Student: The target is a bacterial dienelactone hydrolase domain-containing protein, and the site is a patch of its loops and helices. The binder is a nanobody, numbered sequentially along its chain.

Target: MSAVDYTVDGQTYEGYFLAPEGKTNLPVVAIAHAWGGLGDNEIQKAGRVVNELGYAAFAMDVYGKGKRGTTVEENQALMNPLVGNRAELQKRLAGGLAAAKAQPGVDASKAAAIGFCFGGLCVLDMARAGMDLLGVASFHGLFNPADNIPSPKISTKVLIEHGWLDPMAPPADVLAIAKEMSDAGADWQMHAHGQSYHAFTTLGANNMDMGTVYNADADRRSFASLKLFLEELF

Starting binder: QVQLVESGGGLVRPGGSLRLSCAASGSIIRGYILGWYRQAPGKQRELVARIIGREDTKYADSVKGRFTISRDNAKNAVYLQMNSLKPEDTAVYYCNAGHLLKPGEEYWGQGTQVTVSS

Structure prediction before any mutation:
């Protein structure tokens, strides 16, 4: 593990960097974490980016150094203020992207971001805010528009990996994000997994009553779509 | 739009039992924290119990071991089984549904009266 401290508005964040050994001029994939904060799931995703795709990976810390949740209440206390203040969220994401681009061996002109759950909303905000990256991919994410950017113009390429049965993003939200991306002029695409719920890439997720369920086929298929998407970008 | 309708309140003697039900319209059960709150005259509304999924429950200390929250996704309903009732449990009981991941997306029922008296 290569922990990386970085500063945004005088506050310290602790990201995680992983790269193929002995390589330079690497594309980098920034990773936005789920609502519990930067943890083992995000490190696992970073490992997949490096080992299966051959790119550098930077897991961003959206909450701040040492700030993680282990209960629903703790996770909400960390996530909700940022969902309710999109300008602050976007500022932290810009800092994480800058930290990712600054890592050894990285080609700063070849950056993308991926995100899971809350992190899916994060990377869509990176695109909405016009951040300097080639593309974003949202996995079982939230689609709520950014109140501070009501009519975004998006030049970043967008991939959405969506669980059709996801109760956190019902069909009306899916239609709304499709309309927003089209109105924004984005080159966007969506892969909907008809049998998948929220958290379909999260190892160990098995709560059917809440609709948070891992799906091995959708995890594999969505990652294959990501591979093709990133090959096009880089 | 989502509506929550409570039922099952009433008058009961100390030591008795009641079961509250909350029927939800729409597809609110998944993706929401479901809960029961109560408000006694002259007091602030307080959390009684909440449930996330089927098994992730929390209870106020004053009701632990006596009350049980549960949900039935097929019936789009949440329940509060209240045993060993005490006079201090007298209150209006409200059903609540708050979205797990979308702050501010929250719904309240109109309440049902529970009265525990000799």
């Amino acid at each position: 593990m290569s922990a990386v401290d970085y500063t945004v508005d005088g506050q310290t964040y602790e990201g995680y960097f992983l790269a193929p050994e002995g390589k330079t001029n690497l594309p980098v994939v920034a990773i936005a974490h789920a609502w519990g904060g930067l943890g083992d799931n995000e490190i696992q995703k970073a490992g997949r980016v490096v080992n299966e795709l051959g790119y550098a990976a930077f897991a961003m810390d959206v909450y701040g150094k040492g700030k993680r949740g282990t209960t629903v209440e703790e996770n909400q206390a960390l996530m909700n203020p940022l969902v309710g203040n999109r300008a602050e969220l976007q500022k932290r994401l810009a800092g994480g992207l800058a930290a990712a681009k600054a890592q050894p061996g990285v080609d700063a002109s070849k950056a993308a971001a991926i995100g899971f759950c809350f992190g899916g909303l994060c990377v869509l905000d990176m695109a909405r805010a016009g951040m300097d990256l080639l593309g974003v991919a949202s996995f079982h994410g939230l689609f709520n528009p950014a109140d501070n950017i009501p009519s975004p113009k998006i030049s970043t390429k967008v991939l959405i990996e969506h669980g059709w049965l996801d109760p956190m993003a019902p069909p009306a939200d899916v239609l709304a994000i499709a309309k927003e991306m089209s109105d924004a002029g984005a080159d966007w695409q969506m892969h909907a997994h008809g049998q998948s719920y929220h958290a379909f890439t999260t190892l160990g997720a098995n709560n059917m009553d809440m609709g948070t369920v891992y799906n091995a086929d959708a995890d594999r298929r969505s990652f294959a779509s990501l591979k093709l998407f990133l090959e096009e970008l880089f | 739009q989502v509506q929550l309708v409570e039922s099952g309140g009433g008058l009961v003697r100390p030591g008795g039992s009641l079961r509250l039900s909350c029927a939800a319209s729409g597809s609110i059960i998944r993706g929401y924290i479901l809960g029961w709150y109560r408000q006694a005259p002259g007091k602030q509304r307080e959390l009684v119990a909440r449930i996330i999924g089927r098994e992730d429950t929390k209870y106020a200390d004053s009701v632990k071991g006596r009350f049980t929250i549960s949900r039935d996704n097929a019936k789009n309903a949440v329940y509060l089984q209240m045993n060993s009732l005490k006079p201090e449990d007298t209150a209006v009981y409200y059903c609540n549904a708050g979205h797990l991941l979308k702050p501010g997306e929250e719904y309240w029922g109109q309440g049902t009266q529970v009265t525990v008296s000799s």

How do they meet?

Tutor: The structures and binding effects here are all inferred by computation, not observed. The binder's CDR3 places L101 among the target's W35, M79, C117, L142, M168 and H198. CDR1 and CDR2 meet the target loop carrying D209 and M210, while binder R50 and K102 form salt bridges with target E73 and D173, respectively.

Student: The first candidate is G31P, in CDR1. Is that beneficial, detrimental or neutral?

Tutor: Beneficial, by prediction. Glycine only grazes the target's P167, M168 and M210, whereas proline rests against P167 and M168. Its ring probably supplies nonpolar surface for that patch and may steady the loop. This becomes the parent sequence.

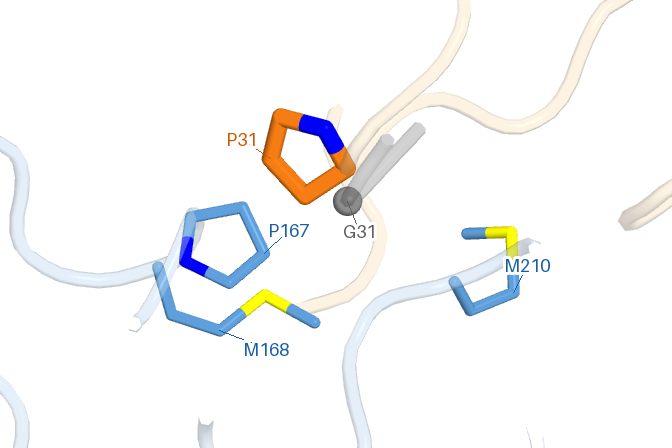
G31P beside target P167, M168 and M210, with the old residue gray, the new one orange and target residues blue. Each close-up shows one of several predicted models, with close polar atoms joined by dashes; the text counts only contacts that most of the models share.

Student: Would I29V with Y32I, both in CDR1, be preferred over the parent sequence?

Tutor: No, the parent is predicted to bind far better. Binder I29 and Y32 only brush the target's loop around M210. Afterward, V29 meets target P170, and I32 has no lasting contact. Losing such light contacts hardly explains the drop; perhaps the original residues support CDR1's shape.

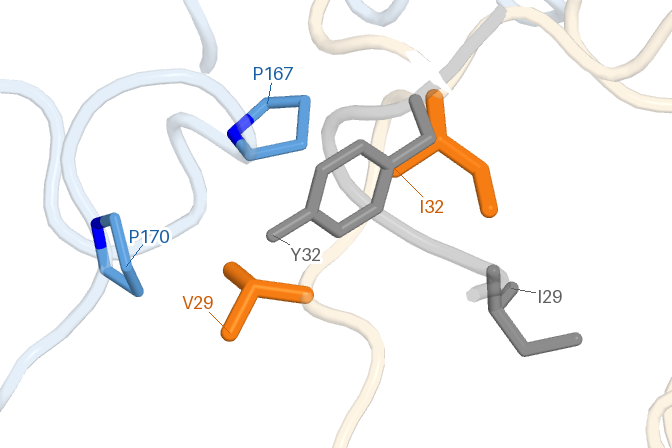
I29V and Y32I near target P167 and P170, with the old binder laid onto the new pose.

Student: Is L100W with L101V, in CDR3, going to bind worse?

Tutor: Yes, worse in the model. Tryptophan keeps leucine's contact with target W35 and backbone hydrogen bond to Q76, adding M168, M210 and T212. Valine stays in the mostly hydrophobic pocket but loses target H198. It may be too short, or tryptophan too bulky; the pair doesn't separate them.

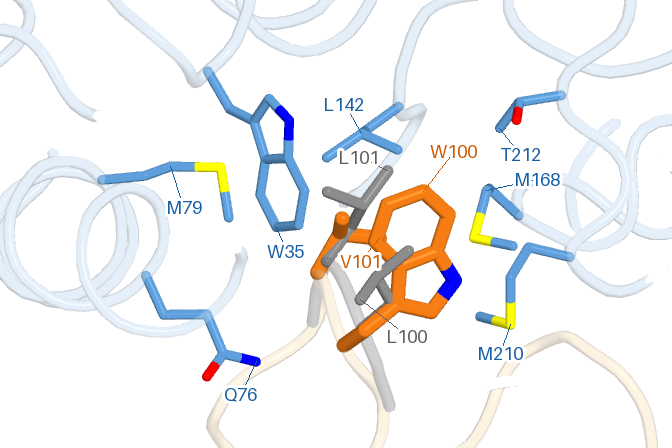
L100W and L101V with target W35, Q76, M79, L142, M168, M210 and T212.

Student: How's binding affected by R30F in CDR1 with K102N in CDR3?

Tutor: Negatively, the prediction says. Phenylalanine still lies against target P167 and M210 but loses arginine's hydrogen bonds to the backbone of M208 and D209. Asparagine hardly reaches target N144 and gives up lysine's salt bridge with D173 and hydrogen bond to M168's backbone. Either set of polar losses could be responsible.

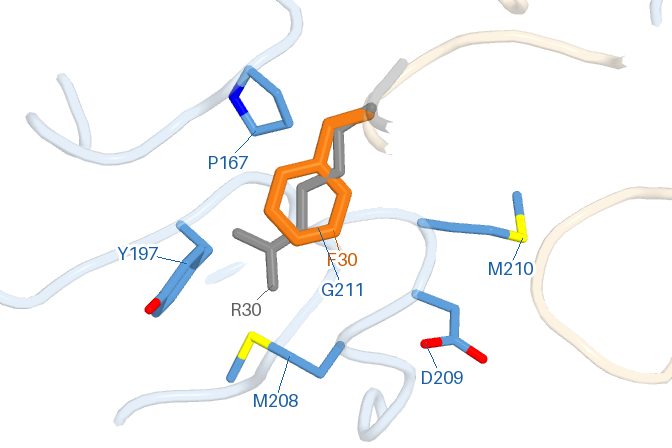
R30F with target P167, Y197 and M208 through G211.

Student: Which label fits R30W with P31L: beneficial, detrimental or neutral?

Tutor: Detrimental, with a large predicted loss. In the parent, these residues cover target P167 and M168 and hydrogen-bond to the D209 loop. The candidate cannot be placed reliably on the target, so crowding by two larger side chains is only a guess.

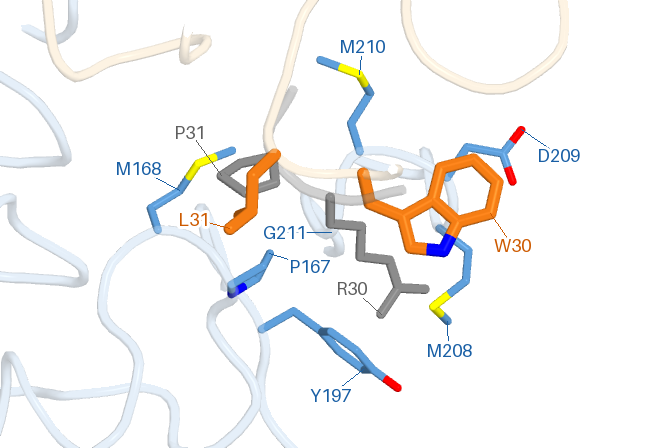
R30W and P31L with target P167, M168, Y197 and M208 through G211.

Student: Would Y32V, paired with R54K in CDR2, engage the target better than the parent sequence?

Tutor: No, modelled binding strongly favors the parent. Lysine keeps the packing and backbone hydrogen bond with target D209 but loses arginine's salt bridge. Valine loses tyrosine's faint touch on target M210, and binder R30 leaves target P167. Both candidates replacing Y32 fare badly, suggesting a structural role, though neither isolates it.

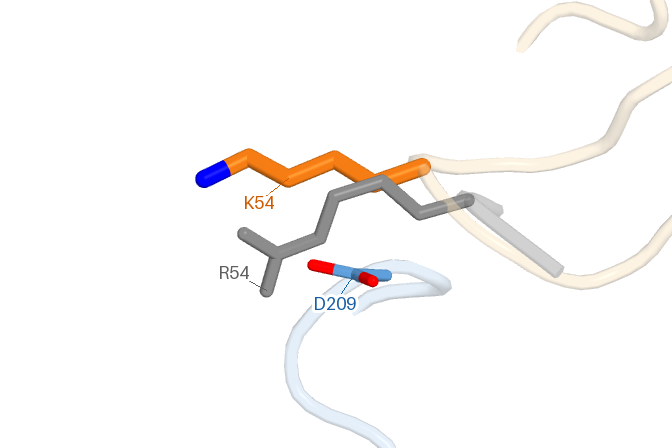
R54K beside target D209.

Student: Is R54T alone going to weaken binding?

Tutor: No, it is expected to bind about equally. Threonine trades the salt bridge with target D209 for a hydrogen bond, keeping the packing and backbone bond. That salt bridge therefore looks dispensable, which casts more suspicion on Y32V in the previous candidate. The parent keeps R54.

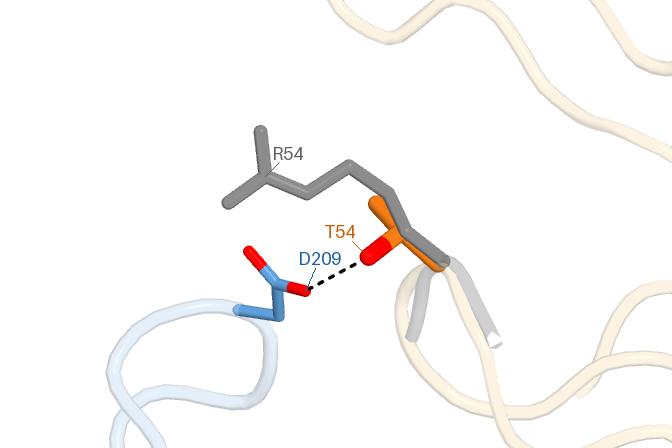
R54T beside target D209.

Student: What does P31Y with K102L do to binding?

Tutor: It lowers predicted binding sharply. Tyrosine keeps target P167 but exchanges M168 for D209, M210 and G211, while binder R30 loses its contact with P167. Leucine still meets target N144 but cannot make lysine's salt bridge or side-chain hydrogen bond. Crowding in CDR1 and the missing charge may both contribute.

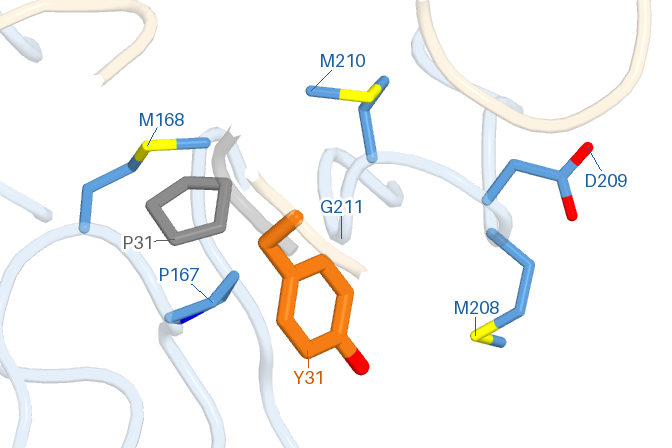
P31Y with target P167, M168 and M208 through G211.

Student: Would you call P31A with L101F beneficial, detrimental or neutral?

Tutor: Neutral, as computed. Alanine keeps target P167 but loses M168. Phenylalanine retains leucine's pocket contacts and adds target C117, which L101 no longer contacts in this parent. Elsewhere, binder H99 loses its packing against target M168, and binder R54 and K102 each lose a hydrogen bond. Gains and losses may cancel, and neither substitution is kept.

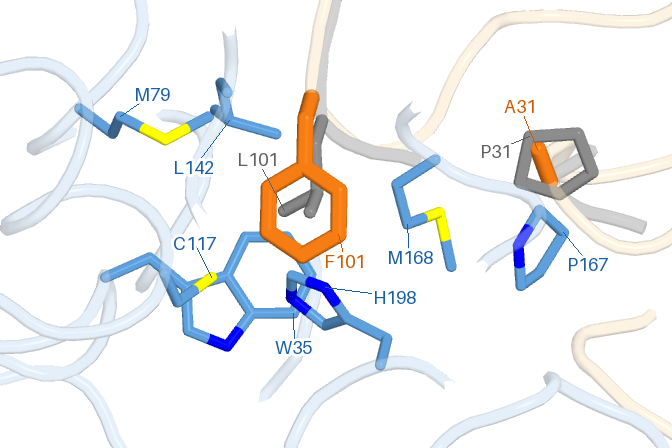
L101F and P31A with target W35, M79, C117, L142, P167, M168 and H198.

Student: Would L101F by itself be preferred over the parent sequence?

Tutor: No, neither is predicted to bind better, so the parent stands. The ring again reaches target C117, but binder P31 loses target P167, and binder H99 and K102 lose their contacts with target M168. The pocket seems to accept an aromatic ring without net benefit. The similar outcome with P31A suggests alanine is tolerated too.

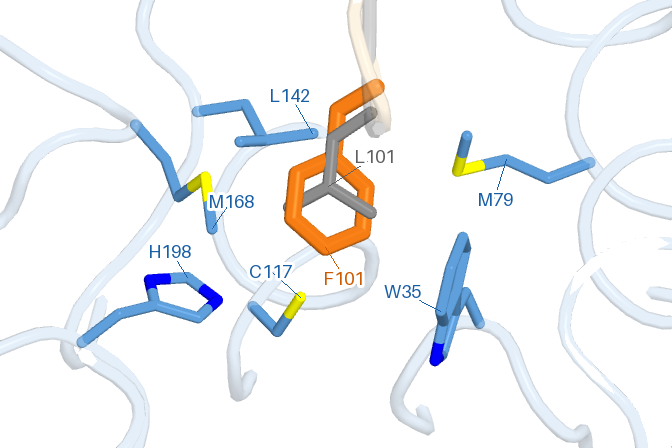
L101F among target W35, M79, C117, L142, M168 and H198.

Student: Is K58T, in CDR2, going to bind the target worse?

Tutor: No, about equally in the model. Lysine only skims target E73, and threonine makes no steady contact, so there is probably little to lose. Binder N73, in the framework, gains a hydrogen bond to the backbone of target D209 without evident benefit. The parent is unchanged.

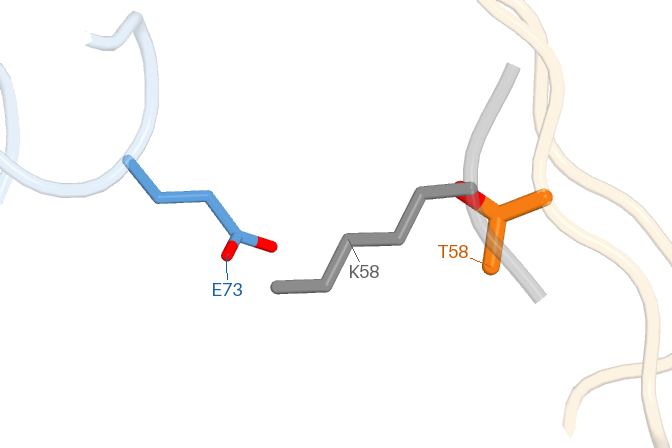
K58T near target E73.

Student: How is binding affected by R54P with L101M?

Tutor: Positively, according to the prediction. Methionine keeps leucine's pocket contacts and adds target C117; its flexible, unbranched chain may fit more comfortably than phenylalanine's ring. Proline gives up arginine's bonds to target D209 and scarcely touches it, while binder R30 now packs there. Binder K102 loses its hydrogen bond to target M168. Neither substitution can take sole credit, and both enter the parent sequence.

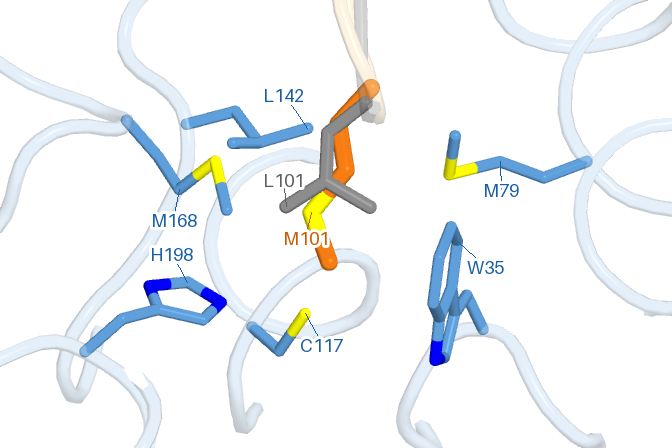
L101M among target W35, M79, C117, L142, M168 and H198.

Student: Choose a label for P54Y: beneficial, detrimental or neutral.

Tutor: Detrimental to predicted binding. Tyrosine packs against target D209 more than proline does, and binder K102 regains its hydrogen bond. However, binder R30 loses its packing on D209, and binder M101 loses target H198. The large ring may shift the binder at the expense of contacts elsewhere.

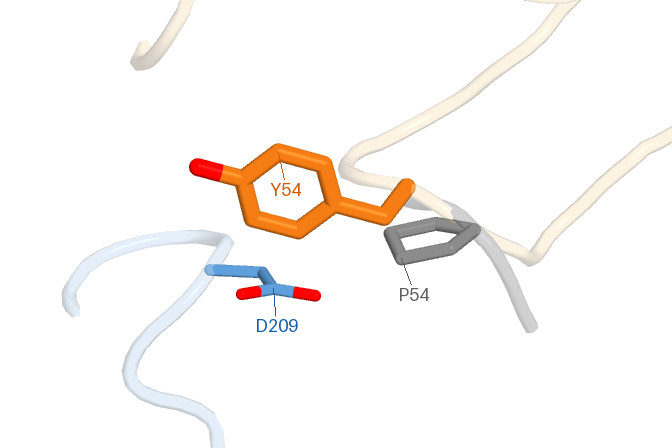
P54Y beside target D209.

Student: Would R50S in CDR2 with L100V be favored over the parent sequence?

Tutor: No, the parent is expected to bind better. Serine loses arginine's salt bridge with target E73. Valine preserves leucine's contacts with target Q76, M168 and M210 and adds W35. The lost charge pair is the likelier cause, although it isn't isolated.

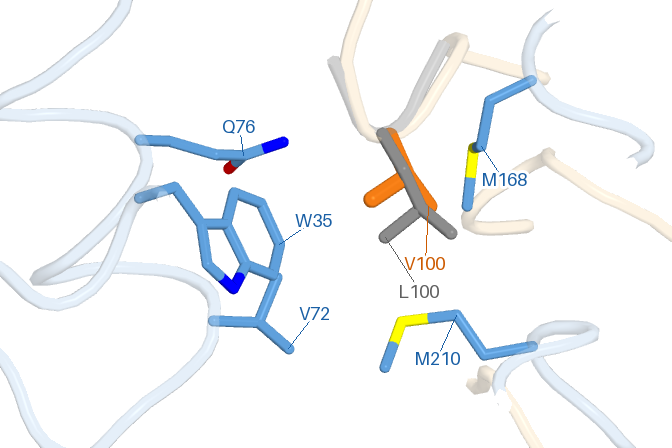
L100V with target W35, V72, Q76, M168 and M210.

Student: Which design is best overall?

Tutor: The one carrying G31P, R54P and L101M. It has a confidently modelled interface and is predicted to bind far better than the start.

Final binder: QVQLVESGGGLVRPGGSLRLSCAASGSIIRPYILGWYRQAPGKQRELVARIIGPEDTKYADSVKGRFTISRDNAKNAVYLQMNSLKPEDTAVYYCNAGHLMKPGEEYWGQGTQVTVSS

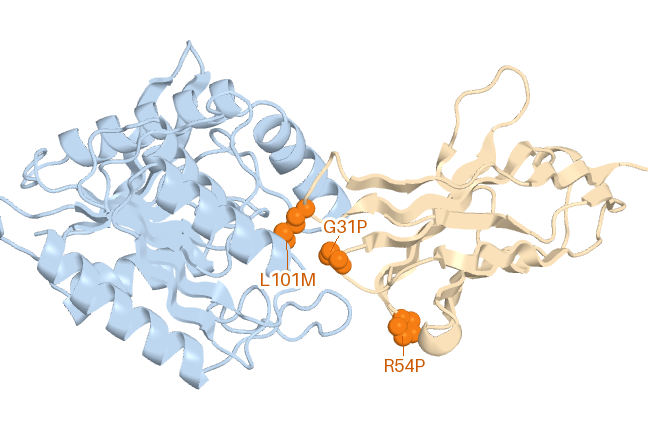
The final complex, with the target pale blue, the binder pale orange and the substituted side chains as orange spheres.

Student: What does this target want from a binder?

Tutor: The predictions favor a hydrophobic side chain at binder position 101, reaching into the pocket around target W35, L142 and C117. Methionine appears in the best design, with leucine and phenylalanine comparable to each other. Beside it, binder L100 bonds through its backbone to target Q76, and binder P103 rests on target N80 and V83. Position 31 suits a compact nonpolar residue, such as proline, against target P167. Position 54 needs no charge, and proline does better there than tyrosine.

Around that core, they favor keeping binder R30 for the backbone of target M208, R50 for target E73, and K102 for target D173. They argue against removing those charges, putting bulky residues at 31, or replacing binder Y32, though these cautions all rest on paired substitutions. Added contacts alone do not reliably improve predicted binding.